Side-chain replacements in a minibinder against translation initiation factor IF-3

An arginine projects from a helix of translation initiation factor IF-3 from Pseudomonadota, offering a binder both a charged tip and a long aliphatic stem. The starting design against this target is an 89-residue minibinder. All structures and binding outcomes here are computed, and none is measured.

Target sequence: MPNAEPPVCKIIDLGKLKYQSRKKASETRRKQKTFEVKEIKIRPNIDTHDYTVKMRAVARFLDEGDKVRITLRFRGREMAHQDLGMKLLEHVKRDSANIAKIESEPKLEGRQMMMILAPR

Starting binder: SLREVIVEELVELADGKRAPGRVEFETNDPELAERVVEVAYEVIRRQRFNEPITIAYAEIEVGGRRYSLRIYVFTFRGKVLAAVEIEEQ

Computed backbone of the complex, before any changes:
């Protein structure tokens, strides 16, 4: 079990640190490309690790000028957790608000919820 | 080459405290790992709960090599989460 990694961190010369608000993230690149729609599938009970991975992908696709369709499928007894699925998609909506606009609001269709985000 | 660092958990950044998070970074270059984590934490400590995703960009030099970093920071279930994309120039 490799738990021996000590977190010895110092604030040293960080080099040039730049960061952008939502307004500048992908403005220049999108004006030259046709859109694609990327699909990201998530589970109603997604954990923090998987959320991190999925949301990084969402943000990257939007920055590149693509639309993102987020799909959440309920399997078997997960149908009892529809409120969790809706809350998760509403969280994604708020989390992405500075880099995306909502093209299709979160909605349930059969055993699946989906929403569509477009680059802002 | 593109490398990826995931910092999954920070505790109580809103009150100025820093706690060790889980860090996943596969490298045999500990100086690079230290610098990347330091840059990520600078962005992370600025993130507040219920704020949308922050995307930050950085350029660093480690061991004579230059790297571009793209840093994503957001919150989920009471935690501040970060992912870093690393590209050697």
């Amino acid at each position: 079990m490799p738990n021996a990694e000590p977190p010895v961190c110092k604030i040293i010369d960080l080099g040039k640190l730049k960061y952008q608000s939502r307004k500048k993230a992908s403005e220049t690149r999108r004006k030259q490309k046709t859109f694609e729609v990327k699909e990201i599938k998530i589970r109603p009970n997604i954990d923090t690790h998987d959320y991190t991975v999925k949301m990084r992908a969402v943000a990257r696709f939007l920055d590149e000028g693509d639309k993102v369709r987020i799909t959440l499928r309920f399997r078997g007894r997960e149908m009892a957790h529809q409120d969790l699925g809706m809350k998760l998609l509403e969280h994604v909506k708020r989390d992405s608000a500075n880099i995306a606009k909502i093209e299709s609001e979160p909605k349930l269709e059969g055993r699946q919820m989906m929403m569509i985000l477009a680059p802002r | 080459s593109l490398r990826e660092v995931i910092v999954e958990e920070l505790v109580e950044l809103a009150d100025g405290k820093r706690a060790p998070g889980r860090v996943e970074f596969e490298t045999n270059d500990p100086e690079l790992a230290e610098r990347v984590v330091e840059v990520a934490y600078e962005v992370i400590r600025r993130q507040r709960f219920n704020e949308p995703i922050t995307i930050a960009y950085a350029e660093i030099e480690v061991g004579g090599r230059r790297y571009s970093l793209r840093i994503y920071v957001f919150t989920f279930r009471g935690k501040v989460l970060a992912a870093v994309e690393i590209e050697e120039q």

Each mutant is made from the current lead, initially the starting binder, and compared with it. Replacements always refer to the binder.

F74S removes a strand 4 ring that rests against target T52 and M55. Predicted binding is much weaker, and no reliable complex emerges. Serine is probably too small and polar to cover this patch.

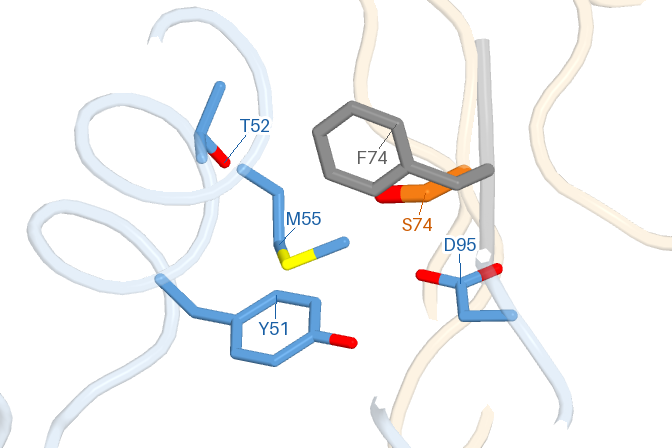
F74S on the earlier pose, with the old side chain gray, the new one orange, and target Y51, T52, M55 and D95 blue. Each close-up shows one of several predicted models, with close polar atoms joined by dashes; the text follows the consensus of the predictions, so the two can differ.

The next mutant combines E34R and E42L, at helix 1 positions without steady contacts, with P52D and E85R. Loop residue P52 touches target N98, while E85 on strand 5 forms salt bridges with target R56 and R60. The set is computed to be highly unfavorable and yields no dependable pose. Charge repulsion at position 85 is a plausible cause, though it is not isolated.

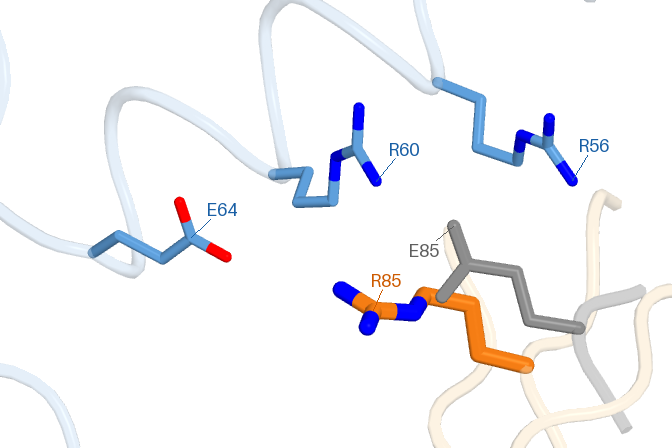
E85R with target R56, R60 and E64.

F76V shrinks a strand 4 residue nestled among target I46, T48, Y51, L88 and H91. It is predicted to diminish binding sharply. The binder cannot be placed with confidence, perhaps because valine cannot span this pocket.

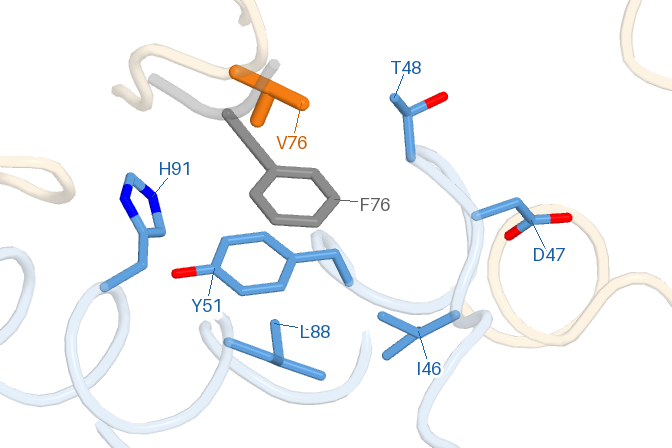
F76V on the earlier pose, with target I46, T48, Y51, L88 and H91.

E34D and E38F, neither at a contact position, accompany F74L and E85R, which alter the partners of target T52, M55, R56 and R60. Predicted binding is far weaker, with no reliable pose. The lost ring, the reversed charge or both could be responsible.

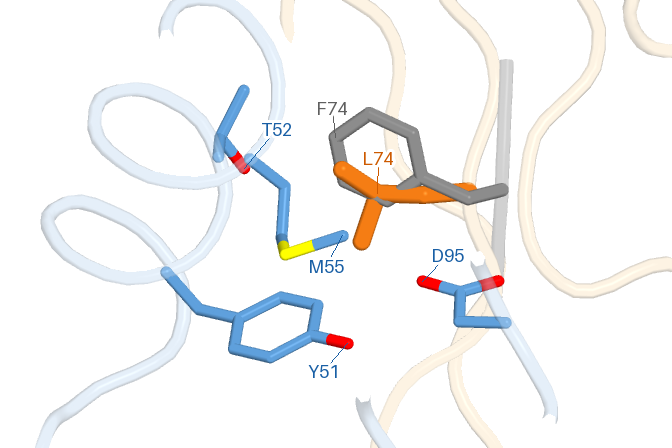
F74L on the earlier pose, with target Y51, T52, M55 and D95.

E4L replaces a strand 1 glutamate that forms a salt bridge with target R56. It is predicted to boost binding, and this mutant becomes the current lead. Leucine lies against that arginine, and the binder shifts so that its E24 hydrogen-bonds to target H49. These contacts may outweigh an exposed ion pair.

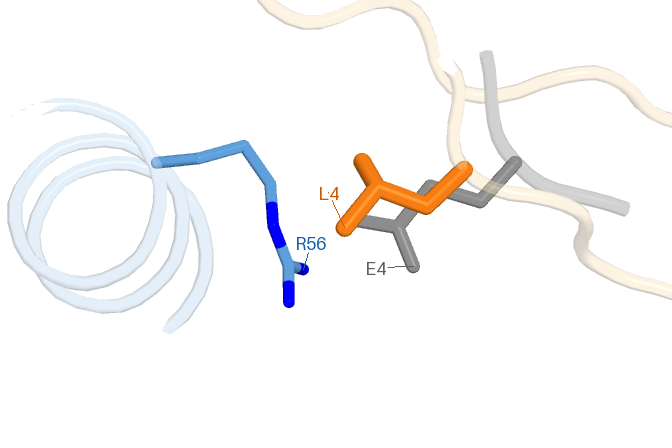
E4L beside target R56.

Y57R changes a strand 3 tyrosine that only grazes target K18, Q20 and K23. Predicted binding is about the same, so the replacement is not kept. Arginine merely brushes target K10 and I11, apparently exchanging one marginal contact for another.

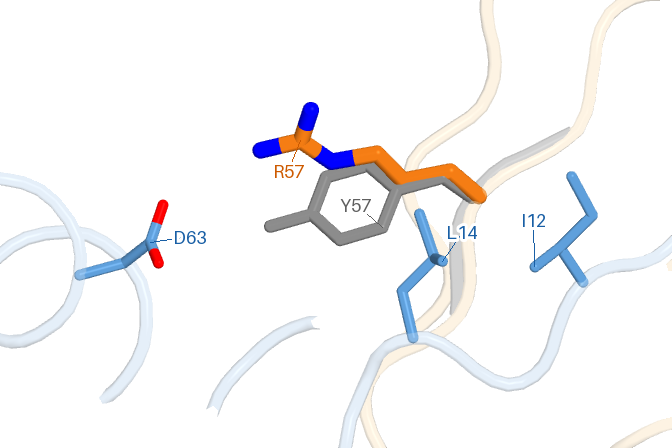
Y57R with target I12, L14 and D63, the old binder overlaid on the new pose.

I53R alters a loop residue that sits against target I99 and makes backbone hydrogen bonds with target D95 and N98. The replacement is predicted to be harmful. Arginine ends up near the like charge of target K23. The shifted binder gains contacts at target D95 and I99, but its F74 leaves target T52 and its F76 leaves target L88 and H91. Isoleucine probably anchors this loop.

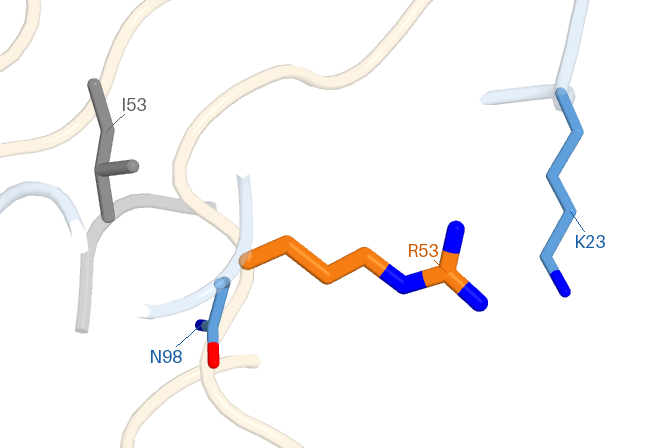
I53R with target K23 and N98, the old binder overlaid on the new pose.

I6V trims a strand 1 side chain touching target T52. It is computed to be favorable and is carried forward. Valine makes no steady contact, but binder E24 now lies against target H49 and T52, and binder R70 against target R60, while binder F76 loses target I46. The smaller residue may let the sheet settle differently.

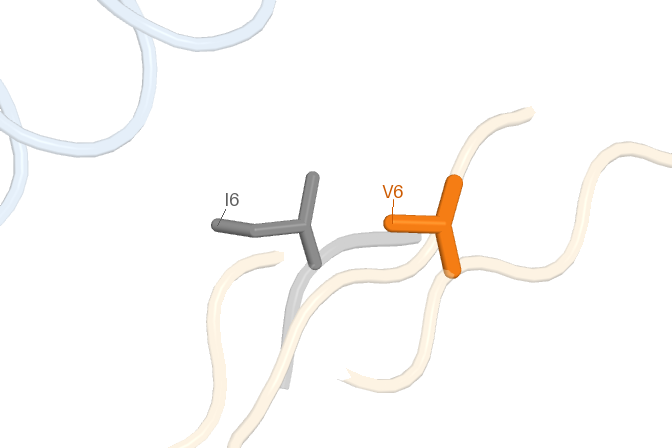
I6V, with the old binder overlaid on the new pose and no target residue near enough to draw.

L4M replaces the leucine, which by now rests on target H49. The change is predicted to be harmless but offers no gain, so leucine stays. Methionine only skims the histidine, and binder R70 no longer lies against target R60, suggesting that neither contact is decisive.

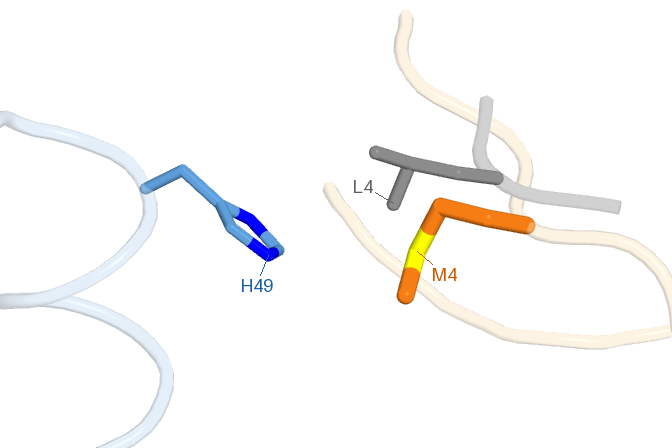
L4M beside target H49.

E51A, Y57F, F74W and A83L come together. Binder E51 lightly touches target D95, as Y57 does target I11, I12 and D63. Binder F74 covers target Y51, T52 and M55, and A83 meets target R56. Predicted binding is much weaker, and no trustworthy pose results. Larger residues at 74 and 83 may crowd the target helix, but their effects cannot be separated from the others.

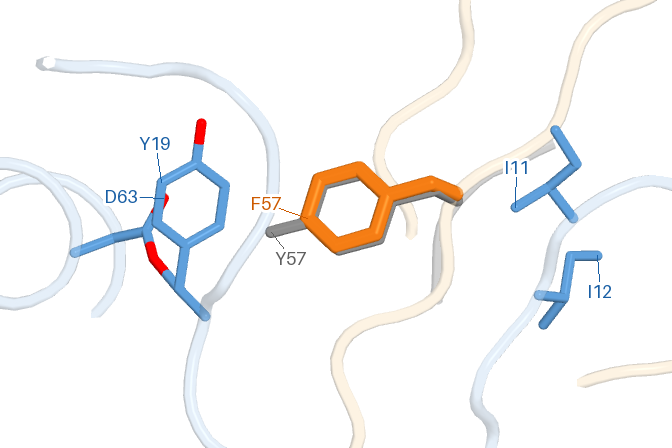
Y57F on the earlier pose, with target I11, I12, Y19 and D63.

E51M alone replaces the loop glutamate that grazes target D95. It is computed to be strongly unfavorable. Methionine grazes the same residue, and the shifted binder loses the packing of its R70 against target R60. These small differences do not explain the result.

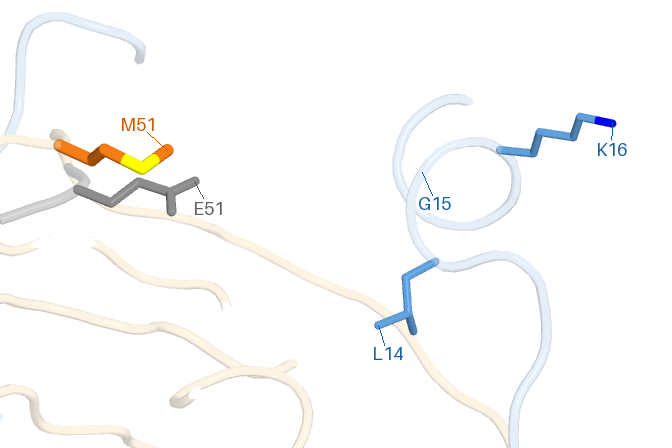
E51M with target L14, G15 and K16.

P52G removes a proline lying against target D95 and N98, and is paired with Y57R, where tyrosine brushes target I11, I12 and D63. Predicted binding is stronger, and both enter the current lead. Binder R57 takes over from R70 in a salt bridge with target D63. Glycine makes little contact, but binder E51 gains a backbone hydrogen bond to target N98, I53 meets target S96, and I55 meets target D63, while F76 loses target L88 and H91. Because Y57R alone is neutral in an earlier lead, a more flexible loop may contribute.

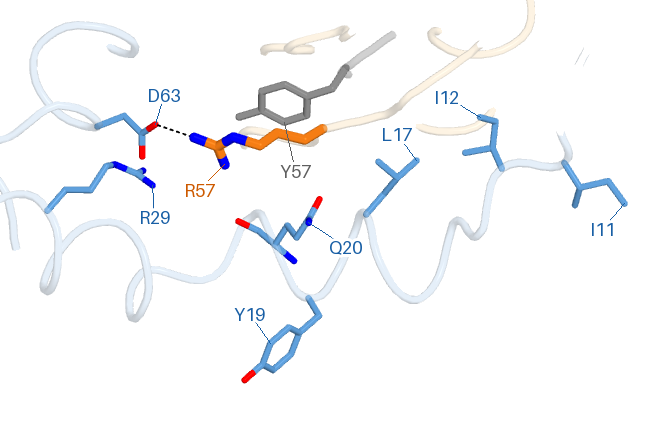
Y57R with target residues including I11, I12, Y19 and D63.

E51M returns, now replacing a glutamate whose backbone bonds to target N98. Predicted binding is essentially unchanged, and the mutant is set aside. Methionine makes only slight contact with that asparagine. Its cost seems to depend on the surrounding loop and pose.

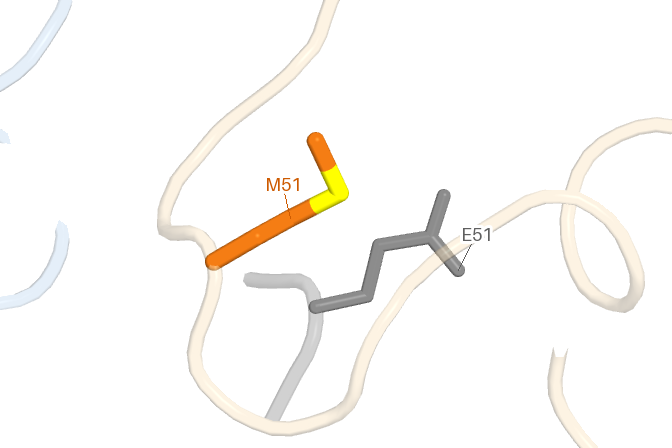
E51M, with no target residue close enough to show.

E61D shortens a strand 3 side chain that lies along target K10. It is predicted to diminish binding greatly. Aspartate has no steady partner, and although binder F76 regains target L88 and H91, binder L4, R22 and E24 lose target H49, T48 and T52, respectively. The shorter reach may tip the binder away from that end of the helix.

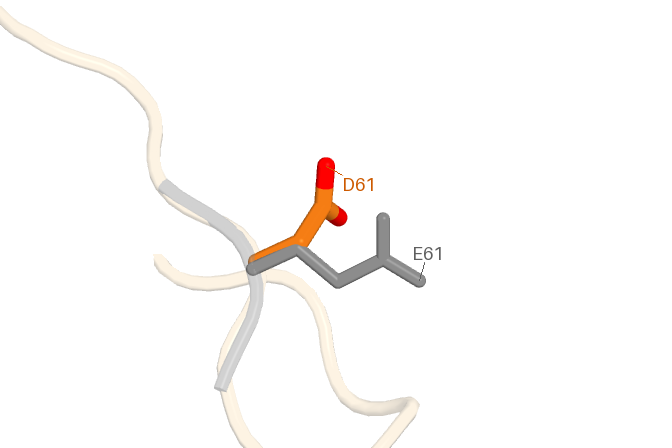
E61D, with the old binder overlaid on the new pose and no target residue in range.

R57Q removes the charge paired with target D63. The replacement is predicted to be very harmful. Glutamine just reaches target K18, and binder L4, R22, E24 and F76 change contacts as they do with E61D. Arginine may help hold the orientation of this lead.

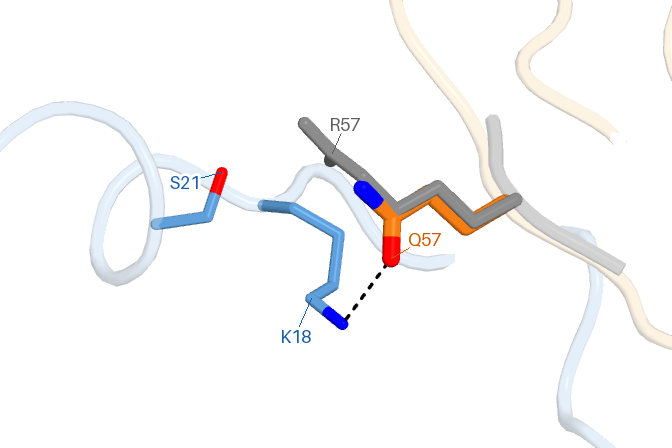
R57Q with target K18 and S21, the old binder overlaid on the new pose.

L10E on strand 1 joins F49I, N50G and E51M in the loop. Of the old residues, only E51 has a steady contact, its backbone bond to target N98. The combination is predicted to be helpful, and all four are kept. Methionine skims that asparagine, and the other three still lack steady partners. Binder F74 gains target R56, while I53 loses its packing against target D95 and R57 its salt bridge with target D63, so that bridge is apparently dispensable here. Loop reshaping is a possible cause, but no single replacement can be credited.

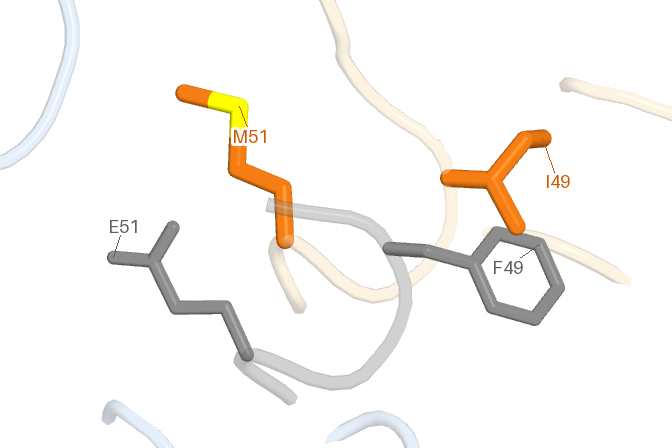
E51M and F49I, with no target residue near enough to draw.

This last mutant is the best overall, with predicted binding far stronger than at the start and a confidently modelled interface. It carries E4L, I6V, L10E, F49I, N50G, E51M, P52G and Y57R.

Final binder: SLRLVVVEEEVELADGKRAPGRVEFETNDPELAERVVEVAYEVIRRQRIGMGITIARAEIEVGGRRYSLRIYVFTFRGKVLAAVEIEEQ

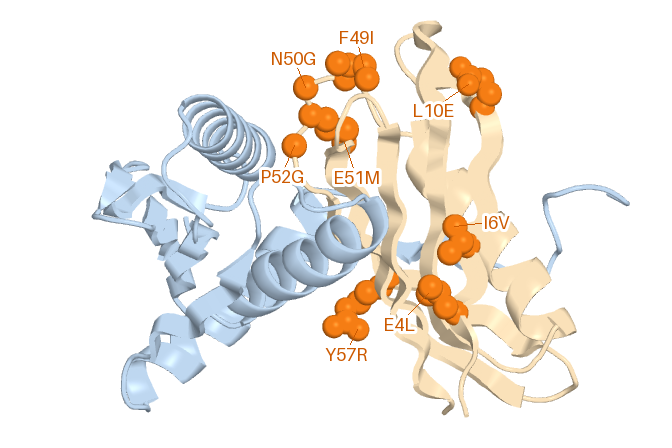
The final complex, with the target pale blue, the binder pale orange, and side chains that differ from the start as orange spheres.

The predictions favor a binder that lays aromatic and other nonpolar side chains along the target helix bearing R56. Binder F74 covers target Y51, T52, M55 and R56, F76 fits against target I46, T48 and Y51, and Y72, which is never varied, meets target R56, A59 and R60. Beside them, a small A83 and an acidic E85 appear to suit the target arginines, although both are changed only in combinations. At one edge, hydrophobic I53 contacts target A59, S96 and I99 while its backbone bonds to target D95 and N98. At the other, the predictions favor leucine or methionine at binder position 4 and valine at 6, with E24 bonded to target H49. In the later leads, they also prefer arginine to glutamine at 57 and glutamate to aspartate at 61. They disfavor small residues at 74 or 76 and arginine at 53 and, less certainly, positive charge at 85 or added bulk at 74 and 83.